# Exploring replacements in a minibinder against a bacterial isomerase

The target is 1-(5-phosphoribosyl)-5-[(5-phosphoribosylamino)methylideneamino] imidazole-4-carboxamide isomerase from Acidobacteriota.

Target sequence: MQLIPSLDLRGGRVVRLRHGDPDRMTTYDLEPEAWLEGLVRAGAQRIHLVDLDGAFGEPRQPLFRRIPRRWPEVRFQLGGGLRTRGAVEDALAEGFDAVVGTLAVERPAELAALPPGRVVLALDLKVGRLCVRGWQSLADCADAEVFEALRSLGFDQALVTDVGRDGTLEGPGLEAIRRVAREGFQVQASGGLRDLADLQGLASEPGVTGAIVGRALLEGRLDLSDPGLRPFLGGV

Starting binder sequence: SSLARSLRSIDDIFDAARSHGLDGLIRAFVEFMEMMAELRREARRRSGGGLTPRDEREFREIRREFFRQFNALGQQILREARR

This is the structural model for those sequences.
């Protein structure tokens, strides 16, 4: 299992949203590229970036174009605002792995012929069910068909966010993680991760291949120099 | 016969989709999801709320056939994009 540091970026600044709520935003006094340099030097091999400007319908900040070029040895994955096939293709061309949420759930066939190793499916669950907006109510949600479509197209990497725990230090939501893993996906678990014990617990979960850590690193509750984290980091 | 009718509908979906590449694949999935929603409503009406084991077996067979053809068209699109 791999530790995946995450950064949410808005207006070129490192931020955190509680429960995804833009009215509950913390802004950190950190230079994004200096922080990323520190993560790379500490041995991070994959880093998760969220473009909150893109997620809210605004242009992506120019700093994103520099990131994959500056650290070509690191796999950067990018989420936020990837609502069309064209936007996904643009992120891939810029050197990112694409983190695709609503588009994958509502129109999985739009992802056909994209390289599966460079796509991470953001699969958000409420009460153990995928929500499909735009053509079915929650009561008519057809999770099995969506999961099968994505698998049939070759995608097997999923990011699972517990929406109630995102931006909090309440621990990982295991029900959603286990549900997606049972569907045959390799899971990157996200939301509420606090400490080394939570990482060790996730590492013992079948099908969990990554743990996304944001707030705990930003606030110093986890430090990548801790020898206990070496099993979850790459490198020498 | 209801199963046979559903399987013929899948053939019709892909007959229409096969010549339209990615757009065809997208439409096929939308039409399938609409078909499955209707089948689920009808089954719940017949049983008074839940799916019977027979309904579940039939739905699995319908899904199996749809995704067999969906995968084939998806692979064709992938092969064409690599050229």
């Amino acid at each position: 299992m791999q530790l995946i540091p995450s950064l949410d970026l808005r207006g070129g600044r490192v931020v955190r949203l509680r429960h995804g709520d833009p009215d509950r935003m913390t802004t950190y006094d950190l230079e994004p590229e200096a922080w990323l340099e520190g993560l790379v030097r500490a041995g991070a091999q994959r880093i998760h970036l969220v473009d909150l400007d893109g997620a809210f319908g605004e242009p992506r900040q120019p700093l994103f174009r520099r990131i994959p070029r500056r650290w070509p040895e690191v796999r950067f994955q990018l989420g936020g605002g990837l609502r069309t096939r064209g936007a996904v293709e643009d992120a891939l061309a810029e050197g990112f792995d694409a983190v695709v949420g609503t588009l994958a759930v509502e129109r999985p066939a739009e992802l056909a012929a994209l390289p599966p190793g460079r796509v991470v499916l953001a699969l958000d669950l409420k009460v153990g069910r995928l929500c499909v907006r735009g053509w079915q109510s929650l009561a008519d949600c057809a999770d099995a068909e969506v999961f099968e479509a994505l698998r049939s197209l070759g995608f097997d990497q999923a990011l699972v966010t517990d929406v109630g725990r995102d931006g909090t230090l309440e621990g990982p939501g295991l029900e959603a993680i286990r549900r997606v893993a049972r569907e045959g996906f390799q899971v990157q678990a996200s939301g509420g991760l606090r400490d080394l014990a939570d990482l060790q617990g996730l590492a013992s979960e079948p099908g969990v291949t990554g743990a996304i850590v944001g707030r705990a690193l930003l606030e110093g509750r986890l430090d990548l120099s801790d020898p206990g984290l070496r099993p979850f980091l790459g490198g020498v | 016969s209801s199963l046979a009718r559903s399987l013929r509908s899948i053939d019709d979906i892909f007959d229409a989709a096969r010549s339209h590449g990615l757009d065809g694949l997208i439409r096929a999935f939308v039409e399938f999801m609409e078909m499955m929603a209707e089948l689920r409503r009808e089954a719940r009406r017949r049983s008074g709320g839940g799916l019977t084991p027979r309904d579940e077996r039939e739905f699995r067979e319908i899904r199996r056939e749809f995704f067999r053809q969906f995968n084939a068209l998806g692979q064709q699109i992938l092969r064409e994009a690599r050229r």

All structures here are computed, and every effect on binding is a prediction that no experiment has checked.

## Round 1

Q: What does p.Phe70Met, in the binder's third helix, do to the starting design?

A: It is predicted to impair binding severely. Binder Phe70 rests against target Ala109, Ala149, Ser152 and Leu153, a largely nonpolar patch. With methionine, the binder cannot be placed reliably on the target, so the new contacts are unknown. A broad, rigid ring probably fills this patch better than a flexible chain. The starting design remains the incumbent, the best design so far.

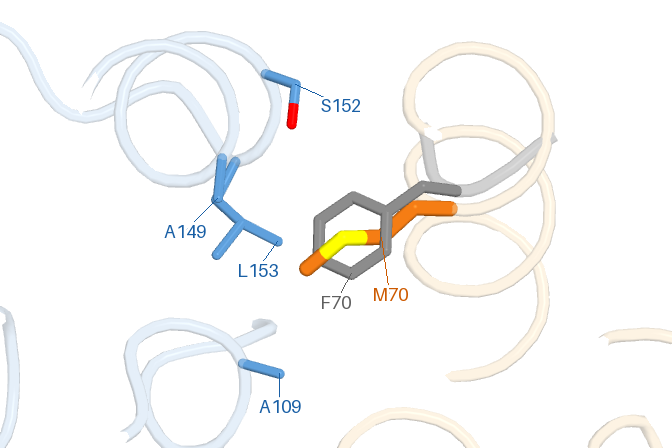
Binder p.Phe70Met is shown with target Ala109, Ala149, Ser152 and Leu153, the old side chain in gray, the new in orange and the target residues in blue. Dashes in these pictures mark polar contacts in a single prediction; the discussion ignores those that don't recur across predictions.

## Round 2

Q: How does p.Val30Asp, which puts a negative charge on the binder's second helix, fare?

A: It is expected to help. Valine makes no consistent contact with the target, whereas aspartate grazes target Arg107. Attraction between opposite charges is a plausible reason, although no salt bridge is seen. Asp30 joins the incumbent.

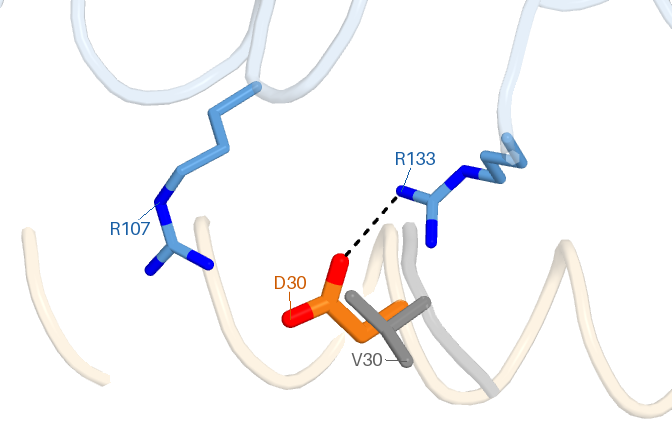
Binder p.Val30Asp is shown with target Arg107 and Arg133.

## Round 3

Q: What follows from p.Asn71Lys in the binder's third helix?

A: The variant is superior by the score and becomes the incumbent. Asparagine only brushes target Ser152, while lysine settles against it. Lysine's flexible hydrocarbon stem may allow a closer fit to this small, uncharged residue.

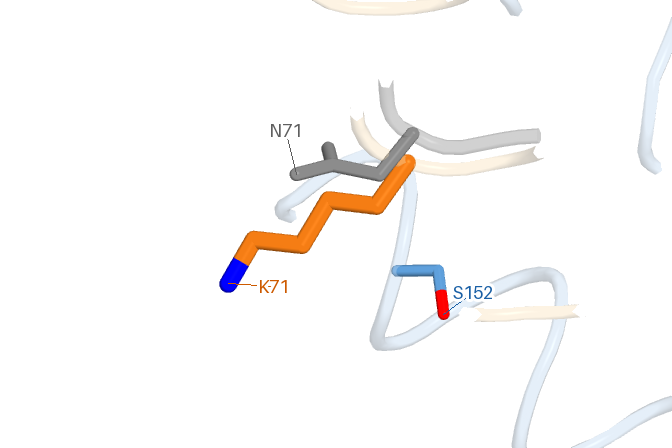
Binder p.Asn71Lys appears beside target Ser152.

## Round 4

Q: What if p.Lys71Gln puts a neutral amide at the same binder position?

A: Predicted binding is essentially unchanged. Glutamine lies against target Ser152 as lysine does, which suggests that fit matters more here than positive charge. The incumbent keeps Lys71.

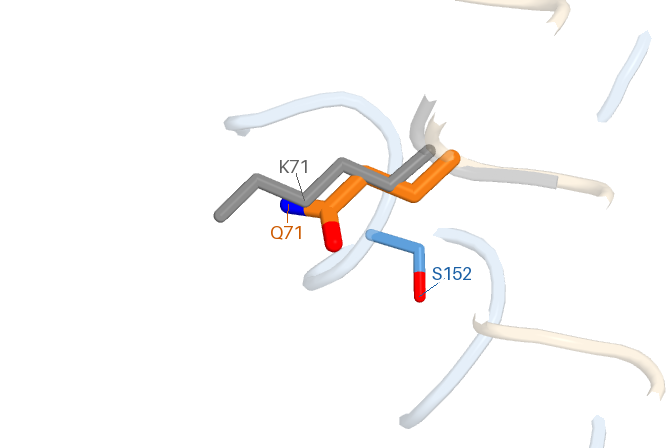
Binder p.Lys71Gln appears beside target Ser152.

## Round 5

Q: How does the design respond to p.Leu78Ala, near the end of the binder's third helix?

A: This replacement is predicted to improve binding, and it is carried forward. Both leucine and alanine sit against target Ala113, so the contacts alone do not explain the gain. Possibly a methyl group is enough here and is easier to accommodate than a branched chain.

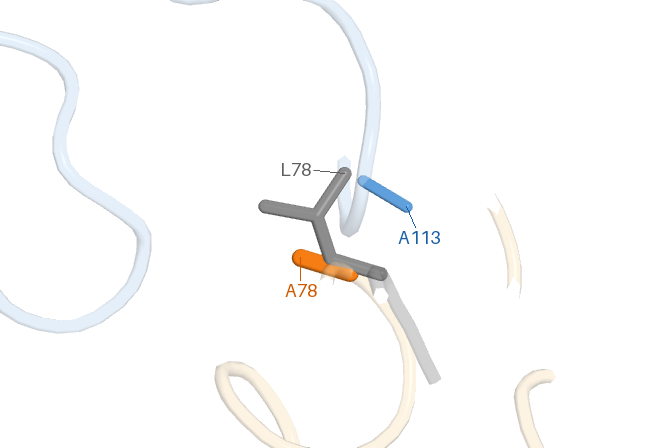
Binder p.Leu78Ala is drawn with target Ala113.

## Round 6

Q: What is the effect of p.Ser6Ala in the binder's first helix?

A: The two designs are about level by the score. Alanine generally suits a helix better than serine, but neither residue has a lasting contact with the target here. The incumbent stays as it is.

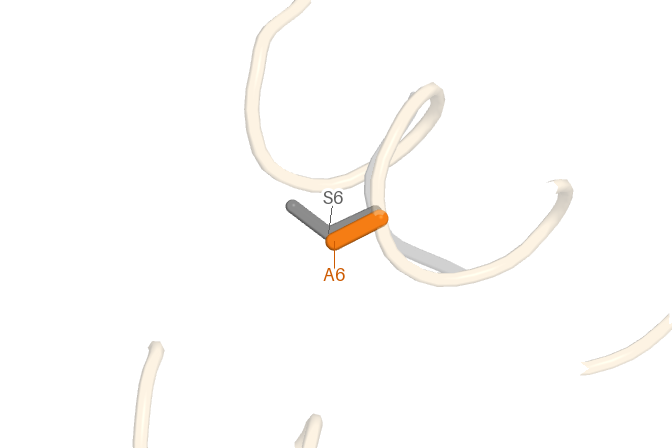
Binder p.Ser6Ala is shown with no target residue near enough to draw.

## Round 7

Q: What happens when p.Ile13Met, p.Ile26Ala, p.Lys71Asn and p.Ile77Phe are combined across the binder's three helices?

A: Together they are expected to hurt badly, and none is kept. In the second helix, binder Ile26 lies against target Ala109 and Glu110, whereas alanine only skims these and Arg107. Asparagine at binder position 71 loosens the contact with target Ser152, and phenylalanine at 77 loses isoleucine's light touch on target Ala113. Binder position 13 stays off the interface.

Elsewhere, binder Asp23 comes near the like-charged target Glu110, while binder Arg44 gains a salt bridge to target Asp140. Poorer packing and repulsion may outweigh that bridge, but no single replacement can be blamed.

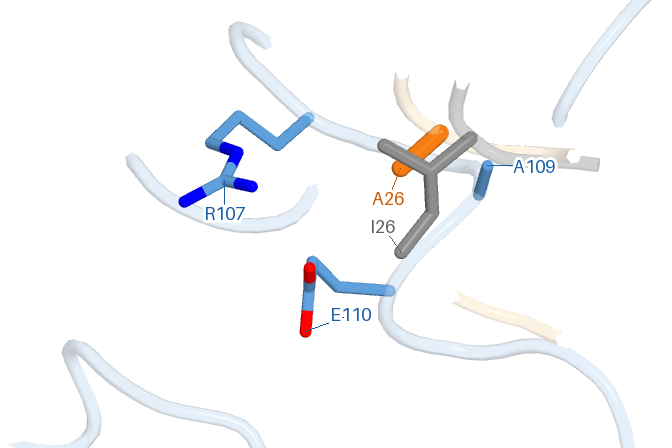
Binder p.Ile26Ala is shown with target Arg107, Ala109 and Glu110.

## Round 8

Q: What comes of p.Phe29Tyr, which adds a hydroxyl to a ring in the binder's second helix?

A: It is expected to make little difference. Either ring rests on target Pro108 and Ala149, and tyrosine also reaches Ala109. The shared aromatic ring seems to do the useful work. The incumbent is unchanged.

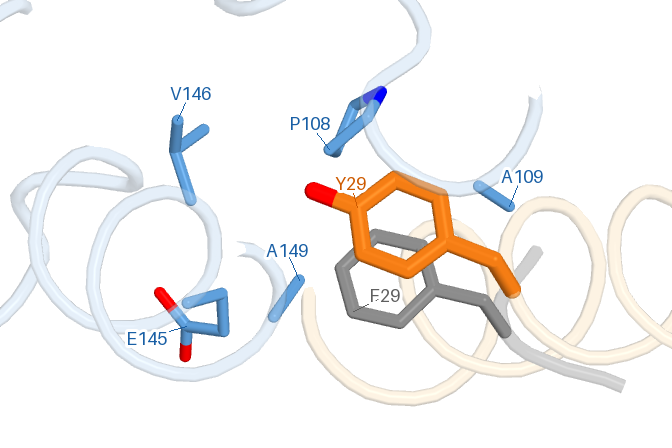
Binder p.Phe29Tyr is drawn with target Pro108, Ala109, Glu145, Val146 and Ala149.

## Round 9

Q: How does a binder carrying p.Ser6Ala, p.Phe29Tyr, p.Asp30Glu and p.Gly74Ala compare with the incumbent?

A: It is superior by the score, and all four replacements are carried forward. Binder Asp30 has no stable target contact in the incumbent, but glutamate, one carbon longer, forms a salt bridge with target Arg107. The other contacts hold steady: binder position 6 stays clear of the target, 29 rests on target Pro108 and Ala149, and 74, in the third helix, just brushes target Leu153.

The bridge is an appealing explanation, since p.Ser6Ala and p.Phe29Tyr are each neutral alone. However, alanine in place of glycine may also stabilize the helix, and this round cannot separate the effects.

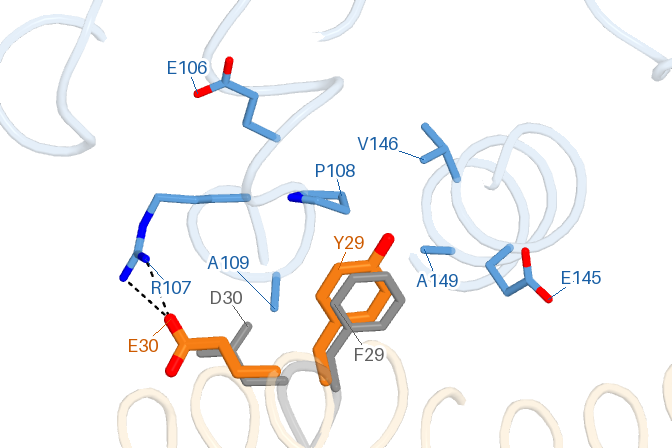
Binder p.Phe29Tyr and p.Asp30Glu are shown with target Glu106, Arg107, Pro108, Ala109, Glu145, Val146 and Ala149.

## Round 10

Q: Where do p.Ile26Glu and p.Phe32Met in the second helix, with p.Phe70Met and p.Lys71Ala in the third, leave the binder?

A: It is far inferior by the score, so the incumbent stands. Binder Glu26 forms a salt bridge with target Arg107, but gives up isoleucine's contact with target Ala109 and presses a negative charge against target Glu110. Binder Met70 keeps the ring's nonpolar partners but loses target Ser152.

Binder Met32 and Ala71 preserve the contacts with target Glu145 and Ser152, respectively. Binder Arg63 trades its contact with target Ala144 for a bridge to target Glu148. Round 1 makes Met70 a likely contributor to the decline, and repulsion at binder Glu26 may add to it.

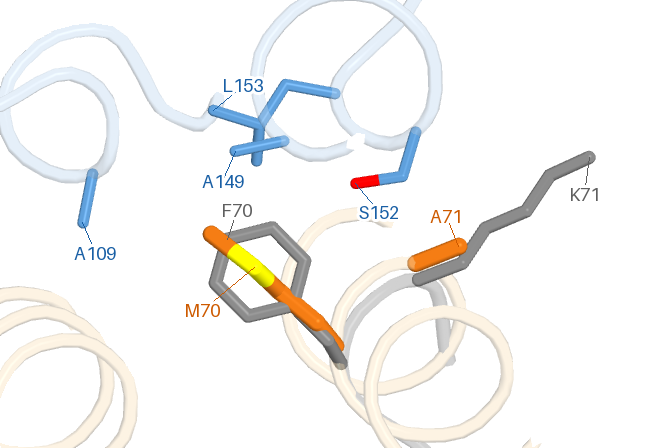
Binder p.Phe70Met and p.Lys71Ala appear with target Ala109, Ala149, Ser152 and Leu153.

## Round 11

Q: What results from p.Arg40Glu in the binder's second helix, together with p.Phe67Tyr, p.Lys71Glu and p.Ala78Pro in its third?

A: The set is predicted to impair binding greatly and is dropped. Binder Arg40 forms a salt bridge with target Glu145, whereas Glu40 has no regular partner. Binder Tyr67 still lies on target Glu148 and Ala149, but exchanges packing against Glu145 for hydrogen bonds to its side chain and backbone. Binder Glu71 stays against target Ser152.

Binder Pro78 only grazes target Ala113, which binder Ile77 now leans on. Binder Phe32 also loses target Glu145, and binder Arg44 loses target Ala139. The missing bridge and proline's tendency to disrupt helices are plausible causes, though neither is tested alone.

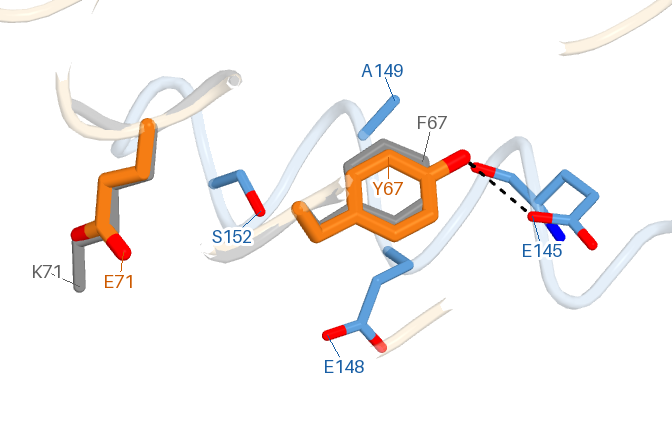
Binder p.Phe67Tyr and p.Lys71Glu are drawn with target Glu145, Glu148, Ala149 and Ser152.

## Round 12

Q: How does p.Arg44Met, which removes a charge from the binder's second helix, turn out?

A: It is expected neither to help nor to hurt appreciably. Arginine lies against target Ala139 and donates a hydrogen bond to its backbone. Methionine keeps only the packing, which suggests that the bond adds little. Arg44 stays in the incumbent.

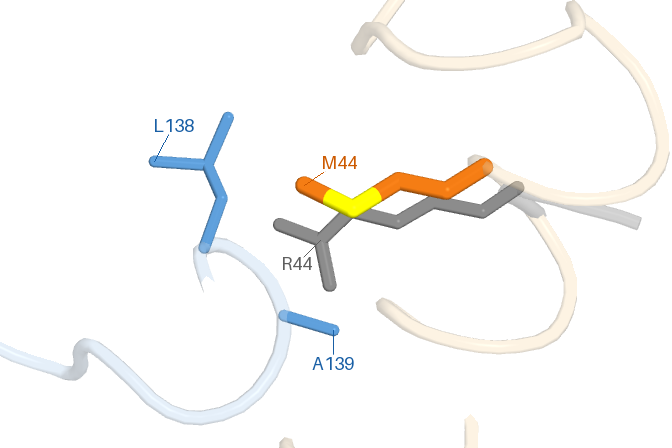
Binder p.Arg44Met is shown with target Leu138 and Ala139.

## Round 13

Q: What does p.Leu22Asp do, early in the binder's second helix?

A: It is predicted to impair binding, so leucine stays. Binder Leu22 nestles against target Arg85, while aspartate holds no contact with the target despite its complementary charge. Arginine also offers a nonpolar stem, which leucine probably covers better than a short acidic side chain can.

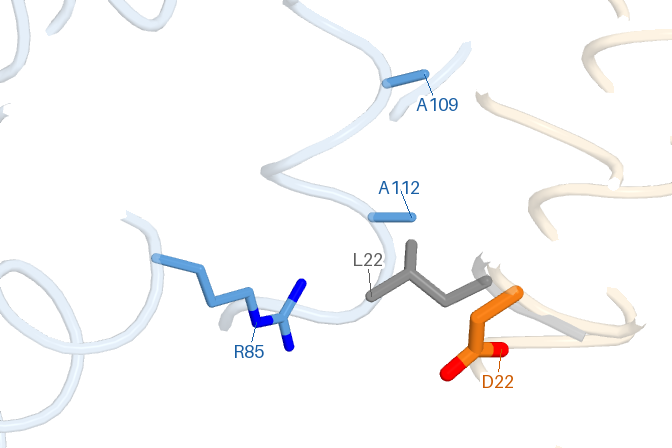
Binder p.Leu22Asp appears with target Arg85, Ala109 and Ala112.

## Round 14

Q: What if p.Arg44Phe places an aromatic ring in the binder's second helix?

A: By the score, the variant roughly ties with the incumbent, which is retained. Phenylalanine keeps the contact with target Ala139 and loses the backbone hydrogen bond, just as methionine does. This position appears to accept quite different large side chains.

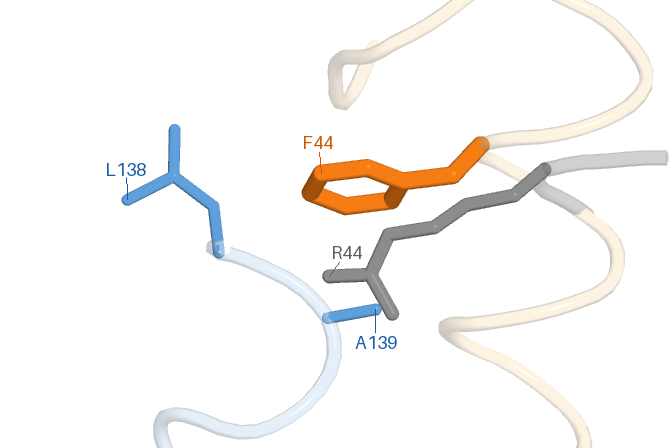
Binder p.Arg44Phe is drawn with target Leu138 and Ala139.

## Round 15

Q: How does the charge reversal p.Arg63Glu, in the binder's third helix, affect the design?

A: It is expected to hurt a great deal, and arginine is kept. Binder Arg63 lies against target Ala144 and Glu145 and forms a salt bridge with the latter. Glutamate loses Ala144 and sets its own negative charge beside Glu145. Binder Arg44 also loses its packing and hydrogen bond with target Ala139. Turning attraction into repulsion is the likeliest cause.

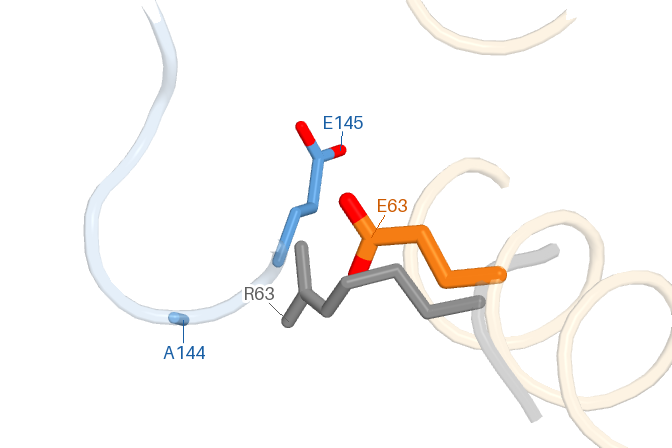
Binder p.Arg63Glu is shown with target Ala144 and Glu145.

## The final design and what the predictions favor

The best design overall is the incumbent from round 9, far superior to the start by the score and with a confidently predicted interface. Relative to the start, it carries p.Ser6Ala, p.Phe29Tyr, p.Val30Glu, p.Asn71Lys, p.Gly74Ala and p.Leu78Ala.

Final binder sequence: SSLARALRSIDDIFDAARSHGLDGLIRAYEEFMEMMAELRREARRRSGGGLTPRDEREFREIRREFFRQFKALAQQIAREARR

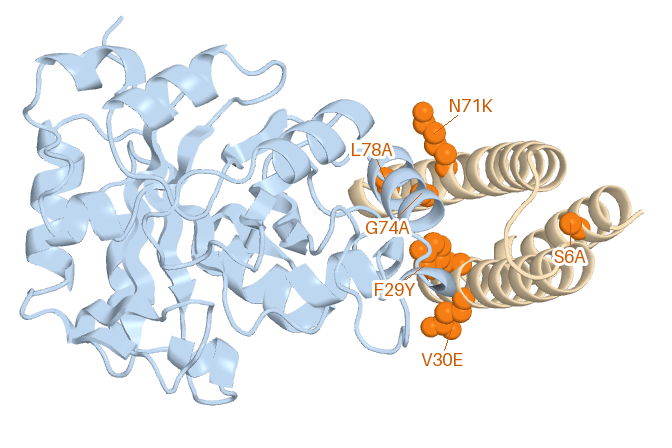
The whole final complex is shown with the target in pale blue, the binder in pale orange and the side chains that differ from the start as orange spheres.

The predictions favor a binder whose second and third helices cover target Pro108, Ala109, Ala149 and Leu153 with hydrophobic side chains. Binder Phe70 has the clearest support, alongside Leu25, Ile26, Phe67 and either phenylalanine or tyrosine at 29. Binder Leu22 extends this surface to target Arg85.

Around that core, they favor complementary charges: binder Arg63 and probably Arg40 toward target Glu145, and an acidic residue at binder position 30 toward target Arg107. Binder Phe32, Met33 and Met36 also flank target Glu145, though none is tested alone. Lysine or glutamine suits binder position 71, alanine suits 78, and 44 accepts arginine, methionine or phenylalanine.

In the binder, the predictions disfavor methionine at 70, glutamate at 63 and aspartate at 22. With less certainty, because the evidence comes from combined replacements, they also argue against a small or acidic residue at 26, glutamate at 40 and proline at 78.